The target was a TNase-like domain-containing protein from Acidimicrobiia; the sequence used may represent a single domain. Its binding site lay near the C-terminus, where a proline-rich loop adjoined a helical surface bearing both hydrophobic and charged side chains.

Target sequence: MTAPTAGPVEANAVVDFVVDGDTIDVIVDGREERVRLTGIDTPELARRDTGATAECFGEEATAFTTSLLPIGTPVRLERDVEGRDDYGRLLAYVYRADDGIFVNYEIVRQGYALPLTIPPNVTFSELMVDAARAAEADDAGLWSACAG

The starting design was a 94-residue helical minibinder: MVEELIEDIEELIELFKEGGSGEDMYKKFKKVMRTLREVLKSSEDFSEKEKLRIKVYANEFYLDFYNSRSSFSDEEEEDYKDFIRLLERIARRR

All structures and binding effects described here were predicted computationally, and none was measured.

The starting binder laid its third helix across the site. At one end, its Leu52, Arg53 and Val56 gathered around target Trp143, while farther along its Asn59, Tyr62 and Tyr66 followed the target loop from Pro115 to Val122. Each trial introduced substitutions into the parent sequence, meaning the best design up to that point, and was judged against it.

In trial 1, predicted binding strength for the K49D/K55Y variant was lower than for the parent sequence. Binder Lys49 had formed a salt bridge with target Asp139 and touched Ala147, while binder Lys55 had rested against target Leu114. The variant could not be placed reliably on the target, so its contacts were unknown. An aspartate near target Asp139 could have turned attraction into repulsion, although the tyrosine may also have contributed.

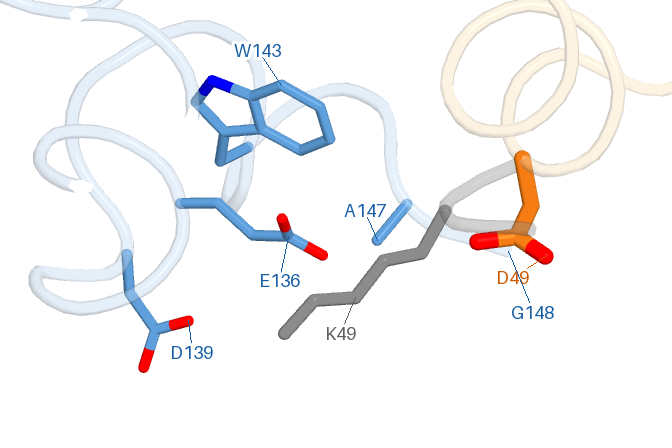
K49D is shown with the old side chain in gray, the new one in orange, and target residues including Glu136, Asp139 and Ala147 in blue. Here and below, any dashes link polar atoms that lie close in one sampled model; only those that persist from model to model count as bonds in the text.

In trial 2, L52I, R53Y and N59I were together predicted to harm binding. In the parent, Leu52 had contacted target Leu114, Leu142 and Trp143, Arg53 had paired with target Glu136, and Asn59 had hydrogen-bonded to the target backbone at Pro115 and Thr117. No dependable complex emerged. Tyrosine lacks arginine's charge and an isoleucine side chain cannot hydrogen-bond, so lost polar interactions were a plausible cause.

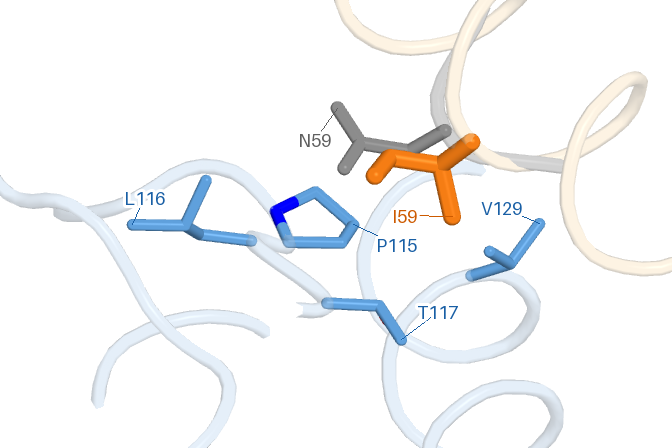
N59I is shown with target Pro115, Leu116, Thr117 and Val129.

As modelled in trial 3, N59E and E60D appeared to leave the design no better or worse at binding. Binder Glu59 lay against the same loop residues as the asparagine and retained hydrogen bonding to target Thr117, though not to Pro115. Binder Asp60, like the longer glutamate, touched target Val129 and formed a salt bridge with Arg133. These polar replacements thus preserved much of the original chemistry, but they were not carried forward.

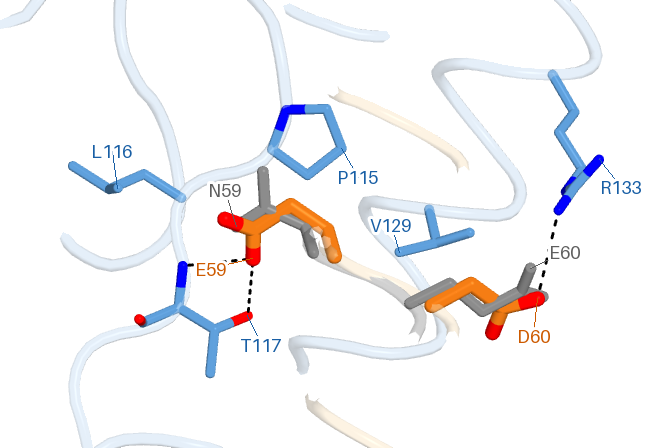
N59E and E60D are shown with target Pro115, Thr117, Val129 and Arg133.

According to the prediction for trial 4, L52F, V56E and E60D probably lowered affinity. Binder Leu52 and Val56 had both leaned on target Trp143, with the valine also meeting Ala132 and Arg133. The variant's binding mode was uncertain. Because E60D had been tolerated in trial 3, suspicion fell on the added bulk at position 52 or the cost of burying a carboxylate at position 56.

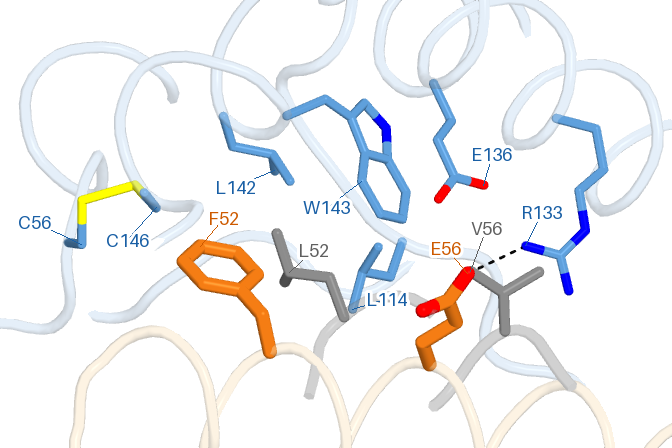
L52F and V56E are shown with target Leu114, Arg133, Leu142 and Trp143.

The K49Y/R53K/E60Y variant of trial 5 looked, by computation, like a worse binder than the parent sequence. Binder Lys49, Arg53 and Glu60 had formed salt bridges with target Asp139, Glu136 and Arg133, respectively. No new contacts could be assigned with confidence, but the tyrosines removed charges that had complemented the target, which may have accounted for the decline.

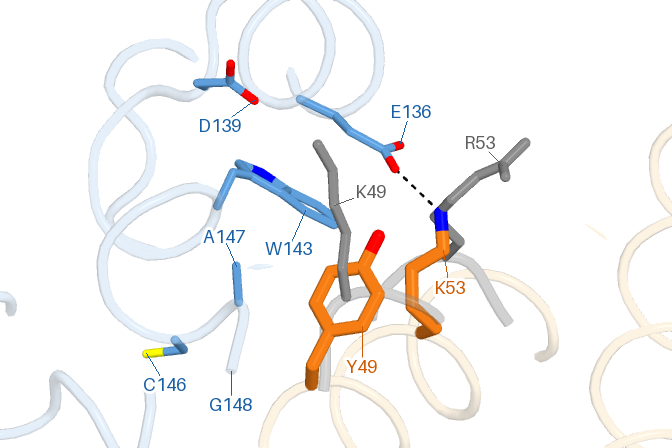
K49Y and R53K are shown with target Glu136, Asp139 and Trp143.

In trial 6, computed binding strength for the L52R/R53L/Y66F variant fell below that of the parent sequence. Its position on the target remained unresolved. The substitutions put a charge where binder Leu52 had met hydrophobic side chains and removed one where Arg53 had met target Glu136. Either change seemed more disruptive than removing the hydroxyl of binder Tyr66, which had lain against target Pro119 and Val122.

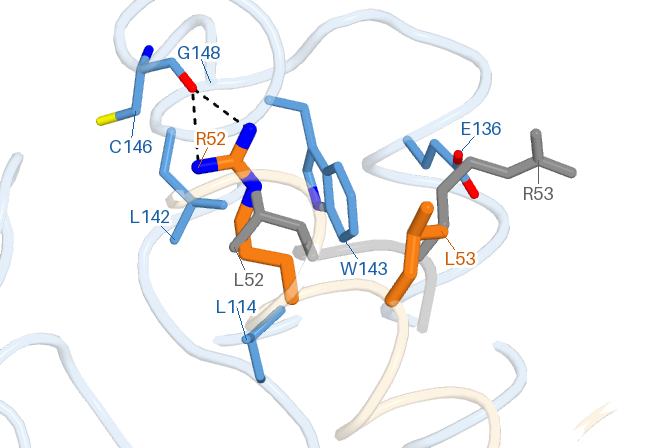
L52R and R53L are shown with target Leu114, Glu136, Leu142 and Trp143.

In trial 7, R53W with Y66I was detrimental to predicted binding. No trustworthy arrangement of the two proteins was obtained. Tryptophan could not reproduce the salt bridge from binder Arg53 to target Glu136, and isoleucine lacked the ring that binder Tyr66 had presented to target Pro119. Aromatic rings often sit favorably on proline, so either loss could have mattered.

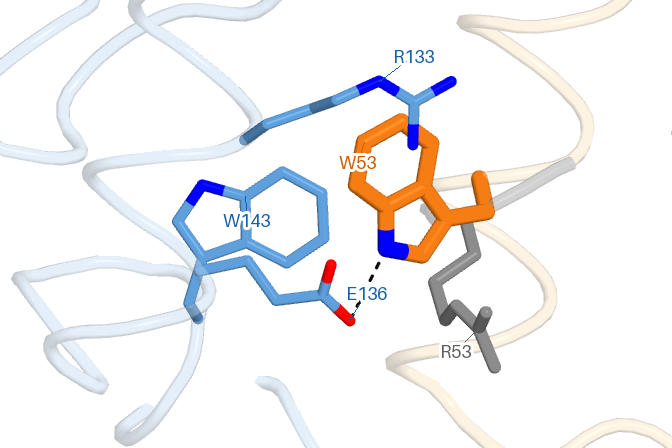
R53W is shown with target Arg133, Glu136 and Trp143.

In the model for trial 8, E48L, R53V and Y62N appeared to leave the design worse at binding. Binder Glu48 had only grazed target Cys146, whereas Arg53 had engaged target Glu136 and Trp143, and Tyr62 had covered target Thr117 and Pro119. The new interface was undefined. Valine offers neither the reach nor the charge of arginine, a possible explanation that this combination could not isolate.

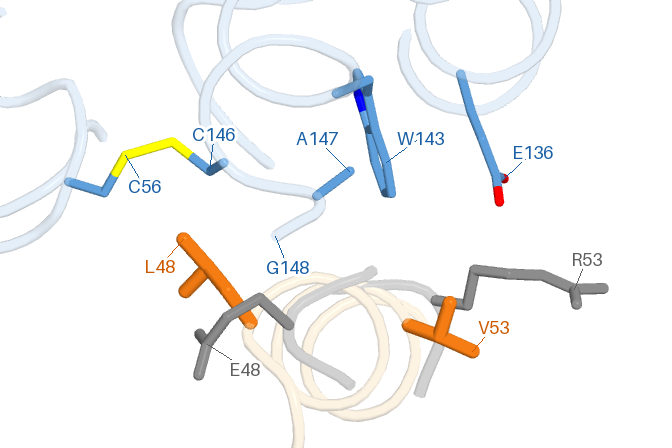
E48L and R53V are shown with target Glu136, Trp143 and Cys146.

In trial 9, Y62F, L63K and Y66I probably reduced affinity, according to the model. The binder's Tyr62 and Tyr66 had flanked target Pro119, and its Leu63 had contacted target Ser125 and Glu126. Lysine might in principle have paired with that glutamate, but no credible complex supported this. Poorer packing at this end of the helix was one possible reading.

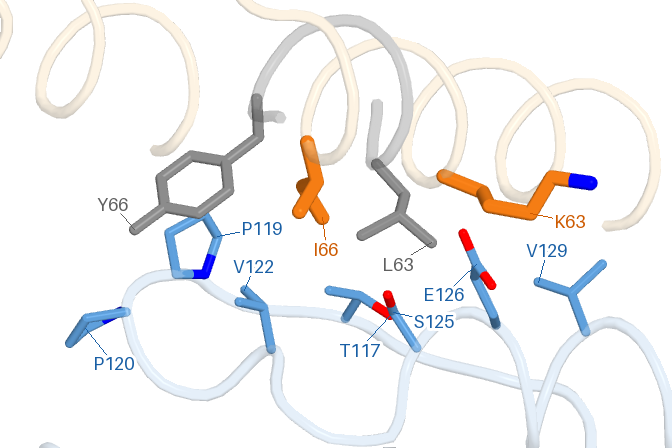
L63K and Y66I are shown with target Pro119, Val122, Ser125 and Glu126.

The E48L/N59F variant of trial 10 was predicted to be a weaker binder than the parent sequence. Binder Glu48 had been peripheral, while Asn59 had been hydrogen-bonded into the target loop at Pro115 and Thr117. Although the variant's contacts could not be established, a bulky ring unable to satisfy that backbone seemed the likelier liability.

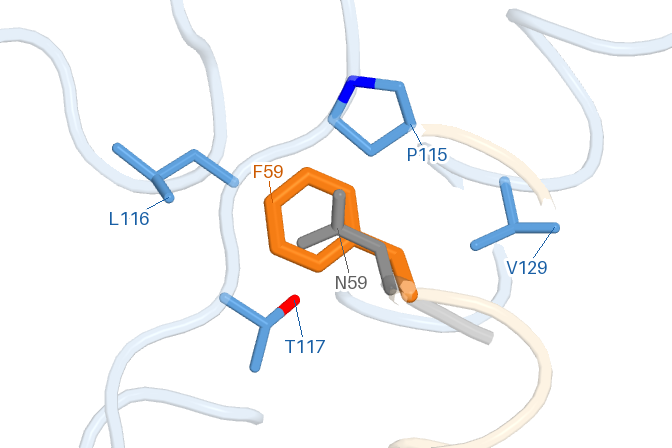
N59F is shown with target Pro115, Leu116, Thr117 and Val129.

In trial 11, modelled binding strength for the E48R/K49Q/Y57N variant seemed lower than for the parent sequence. The binder found no well-defined placement. Besides reversing the charge at its marginal position 48, it gave up the Lys49 charge that had paired with target Asp139 and the Tyr57 ring that had rested on target Arg133. These effects could not be separated.

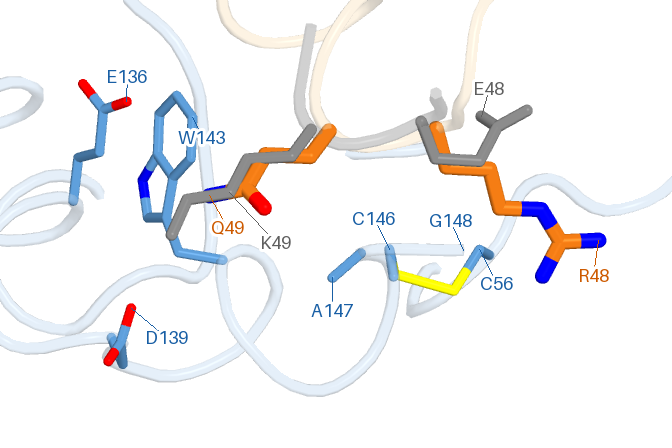
K49Q and E48R are shown with target Asp139, Cys146 and Ala147.

In trial 12, E48N, K49L and V56I were computed to be unfavorable for binding. The resulting complex was too uncertain to interpret. Leucine could not retain the salt bridge from binder Lys49 to target Asp139, and even the extra carbon of isoleucine may have crowded the space that binder Val56 had filled among target Ala132, Arg133 and Trp143.

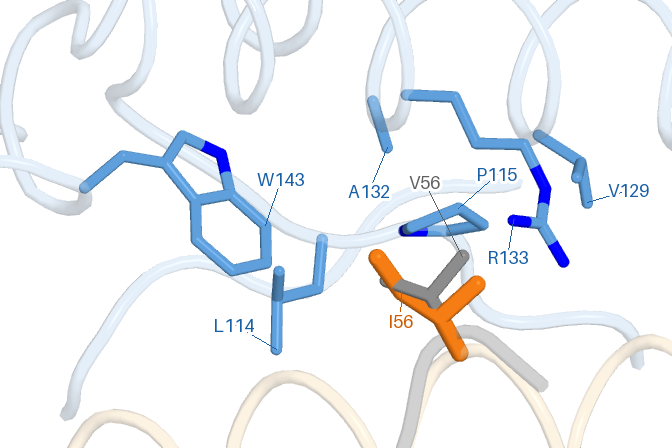
V56I is shown with target Ala132, Arg133 and Trp143.

As predicted in trial 13, K49S and V56Y appeared to make the design less able to bind. Again, no reliable geometry was available. Serine removed the charge facing target Asp139, while tyrosine was probably too large for the valine's place beside target Trp143. Position 56 thus seemed to suit a small hydrophobic residue, although it had not been varied alone.

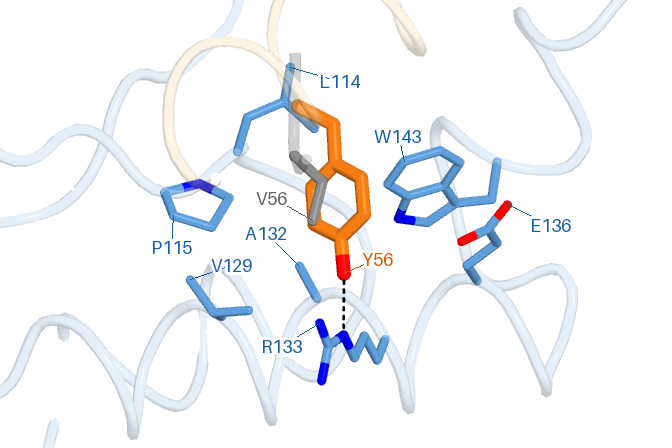
V56Y is shown with target Val129, Ala132, Arg133 and Trp143.

Per the model, K49R, L52M and Y62E in trial 14 probably boosted affinity by a large margin. Binder Arg49 kept the lysine's salt bridge to target Asp139, added one to Glu136, and hydrogen-bonded to the backbone of Glu136 and Trp143. Binder Met52 preserved the leucine's hydrophobic contacts and also reached target Cys146. Binder Glu62 still touched target Thr117 but not Pro119, and binder Asn59 lost part of its hydrogen bonding to Thr117. Arginine's broad guanidinium group and methionine's flexible chain plausibly improved the fit, though no single substitution could be credited. This variant became the parent sequence.

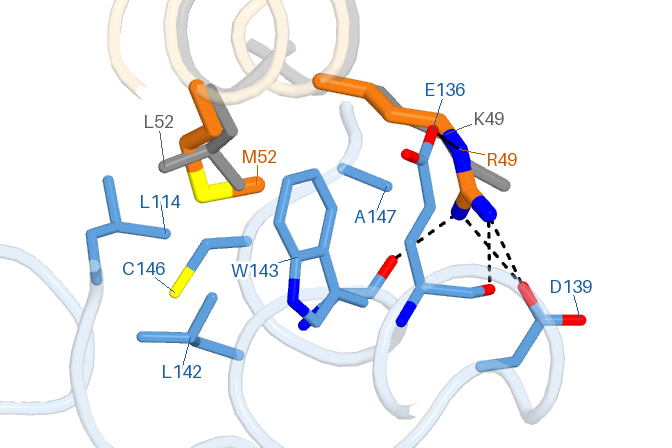
K49R and L52M are shown with target Leu114, Glu136, Asp139, Trp143 and Cys146.

The R49L/M52F/Y57L variant of trial 15 looked like a far worse binder than the new parent in the prediction. Binder Leu49 stayed against target Trp143 and Ala147 but lost the arginine's polar interactions, and Leu57 gave up a faint contact with target Arg133. Binder Phe52 additionally reached target Pro43, while the binder's Glu48 and Lys55 picked up target Cys56 and Glu55, respectively. However, binder Val56 parted from target Ala132 and Arg133, and Asn59 lost its hydrogen bond to target Pro115. This suggested a shifted helix that gained peripheral contacts at the expense of central ones.

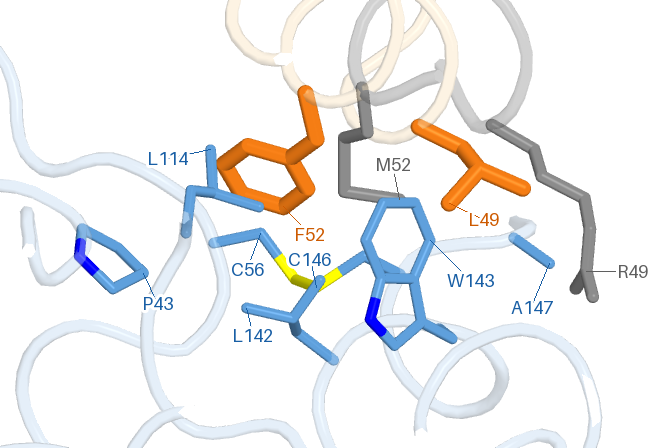
M52F and R49L are shown with target Pro43, Leu114, Trp143 and Ala147.

In trial 16, expected binding strength for the V56E/N59S/L63I variant was far lower than for the parent sequence. The binder could not be positioned convincingly. As in trial 4, a carboxylate replaced the valine beside target Trp143. Serine may also have been too short to reach the target backbone at Pro115 and Thr117, and isoleucine changed the shape offered to target Val122, Ser125 and Glu126.

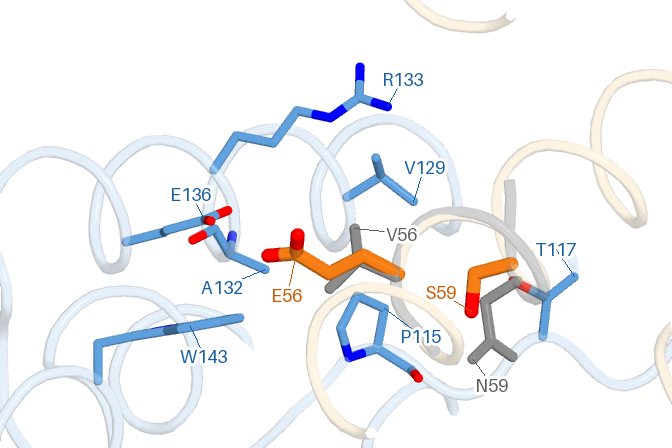
V56E and N59S are shown with target Pro115, Thr117, Ala132 and Trp143.

In trial 17, R49I with K55R was essentially inconsequential for predicted binding. Binder Ile49 kept contact with target Trp143 and Ala147 but forfeited the arginine's salt bridges and hydrogen bonds. Binder Arg55 remained on target Leu114 and gained a salt bridge with target Asp41, which may have compensated. Arg49 therefore appeared dispensable in this setting, implying that its loss need not explain all of the decline in trial 15. The parent sequence was retained.

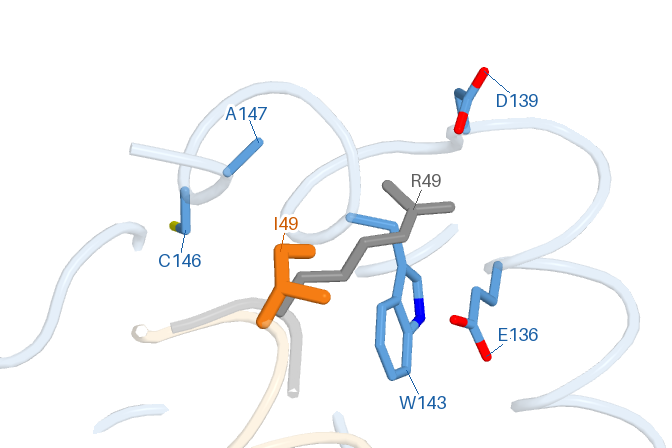
R49I is shown with target Glu136, Asp139, Trp143 and Ala147.

In the model for trial 18, S47T and L63H appeared to leave the design better at binding. Binder Ser47, in a loop, had brushed target Ala147, whereas Thr47 made no persistent contact. Binder His63 met target Val122, Ser125 and Glu126, as the leucine had. Elsewhere, binder Arg53 settled against target Glu136 and Trp143, Met52 exchanged target Cys146 for Ala147, and Arg49 lost its packing against target Trp143 and its hydrogen bond to the Glu136 backbone. Histidine may have suited its partly polar surroundings, but the contacts did not clearly explain the gain. Both substitutions were kept.

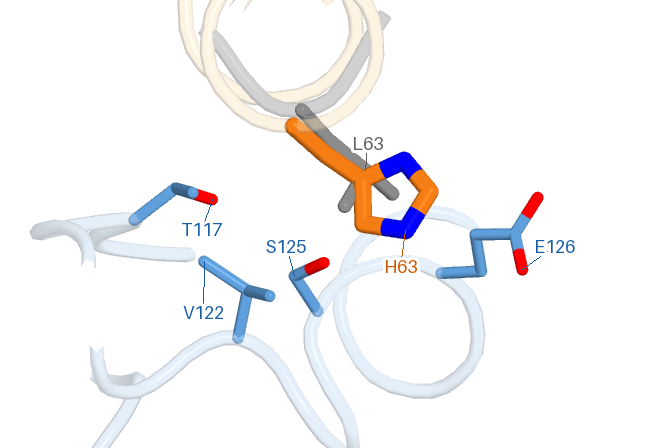
L63H is shown with target Thr117, Val122, Ser125 and Glu126.

The trial 18 variant was the best design overall, carrying S47T, K49R, L52M, Y62E and L63H. It was predicted to bind far better than the starting design, and its interface was modelled with confidence.

Final sequence: MVEELIEDIEELIELFKEGGSGEDMYKKFKKVMRTLREVLKSSEDFTEREKMRIKVYANEFEHDFYNSRSSFSDEEEEDYKDFIRLLERIARRR

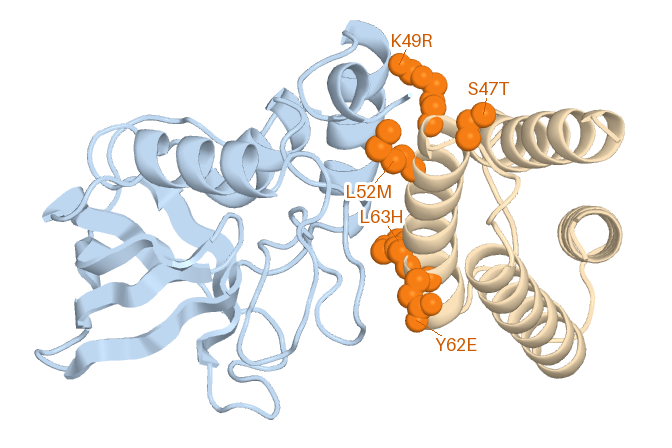
The whole final complex is shown with the target in pale blue, the binder in pale orange, and side chains that differ from the start as orange spheres.

Taken together, the predictions favored a helix with a compact hydrophobic center bordered by complementary charges, although all positional preferences were inferred from combined substitutions. At the center, they favored flexible methionine at binder position 52, against target Leu114, Leu142 and Trp143, and small valine at 56. Around these, they favored arginine at 49 and 53, facing the acidic patch of target Glu136 and Asp139, and an acidic residue at 60, facing target Arg133, which binder Asp79 also engaged. Isoleucine at 49 was tolerated alongside arginine at 55.

Along the target loop, the predictions favored a side chain at binder position 59 able to hydrogen-bond to the backbone, either asparagine or glutamate, and tyrosine at 66 against target Pro119, Pro120 and Val122. Glutamate at 62 and histidine at 63 completed this face in the best design. The predictions argued against charged or larger residues at 56, phenylalanine or arginine at 52, hydrophobic residues at 59, aspartate at 49, and replacement of the binder's Arg53.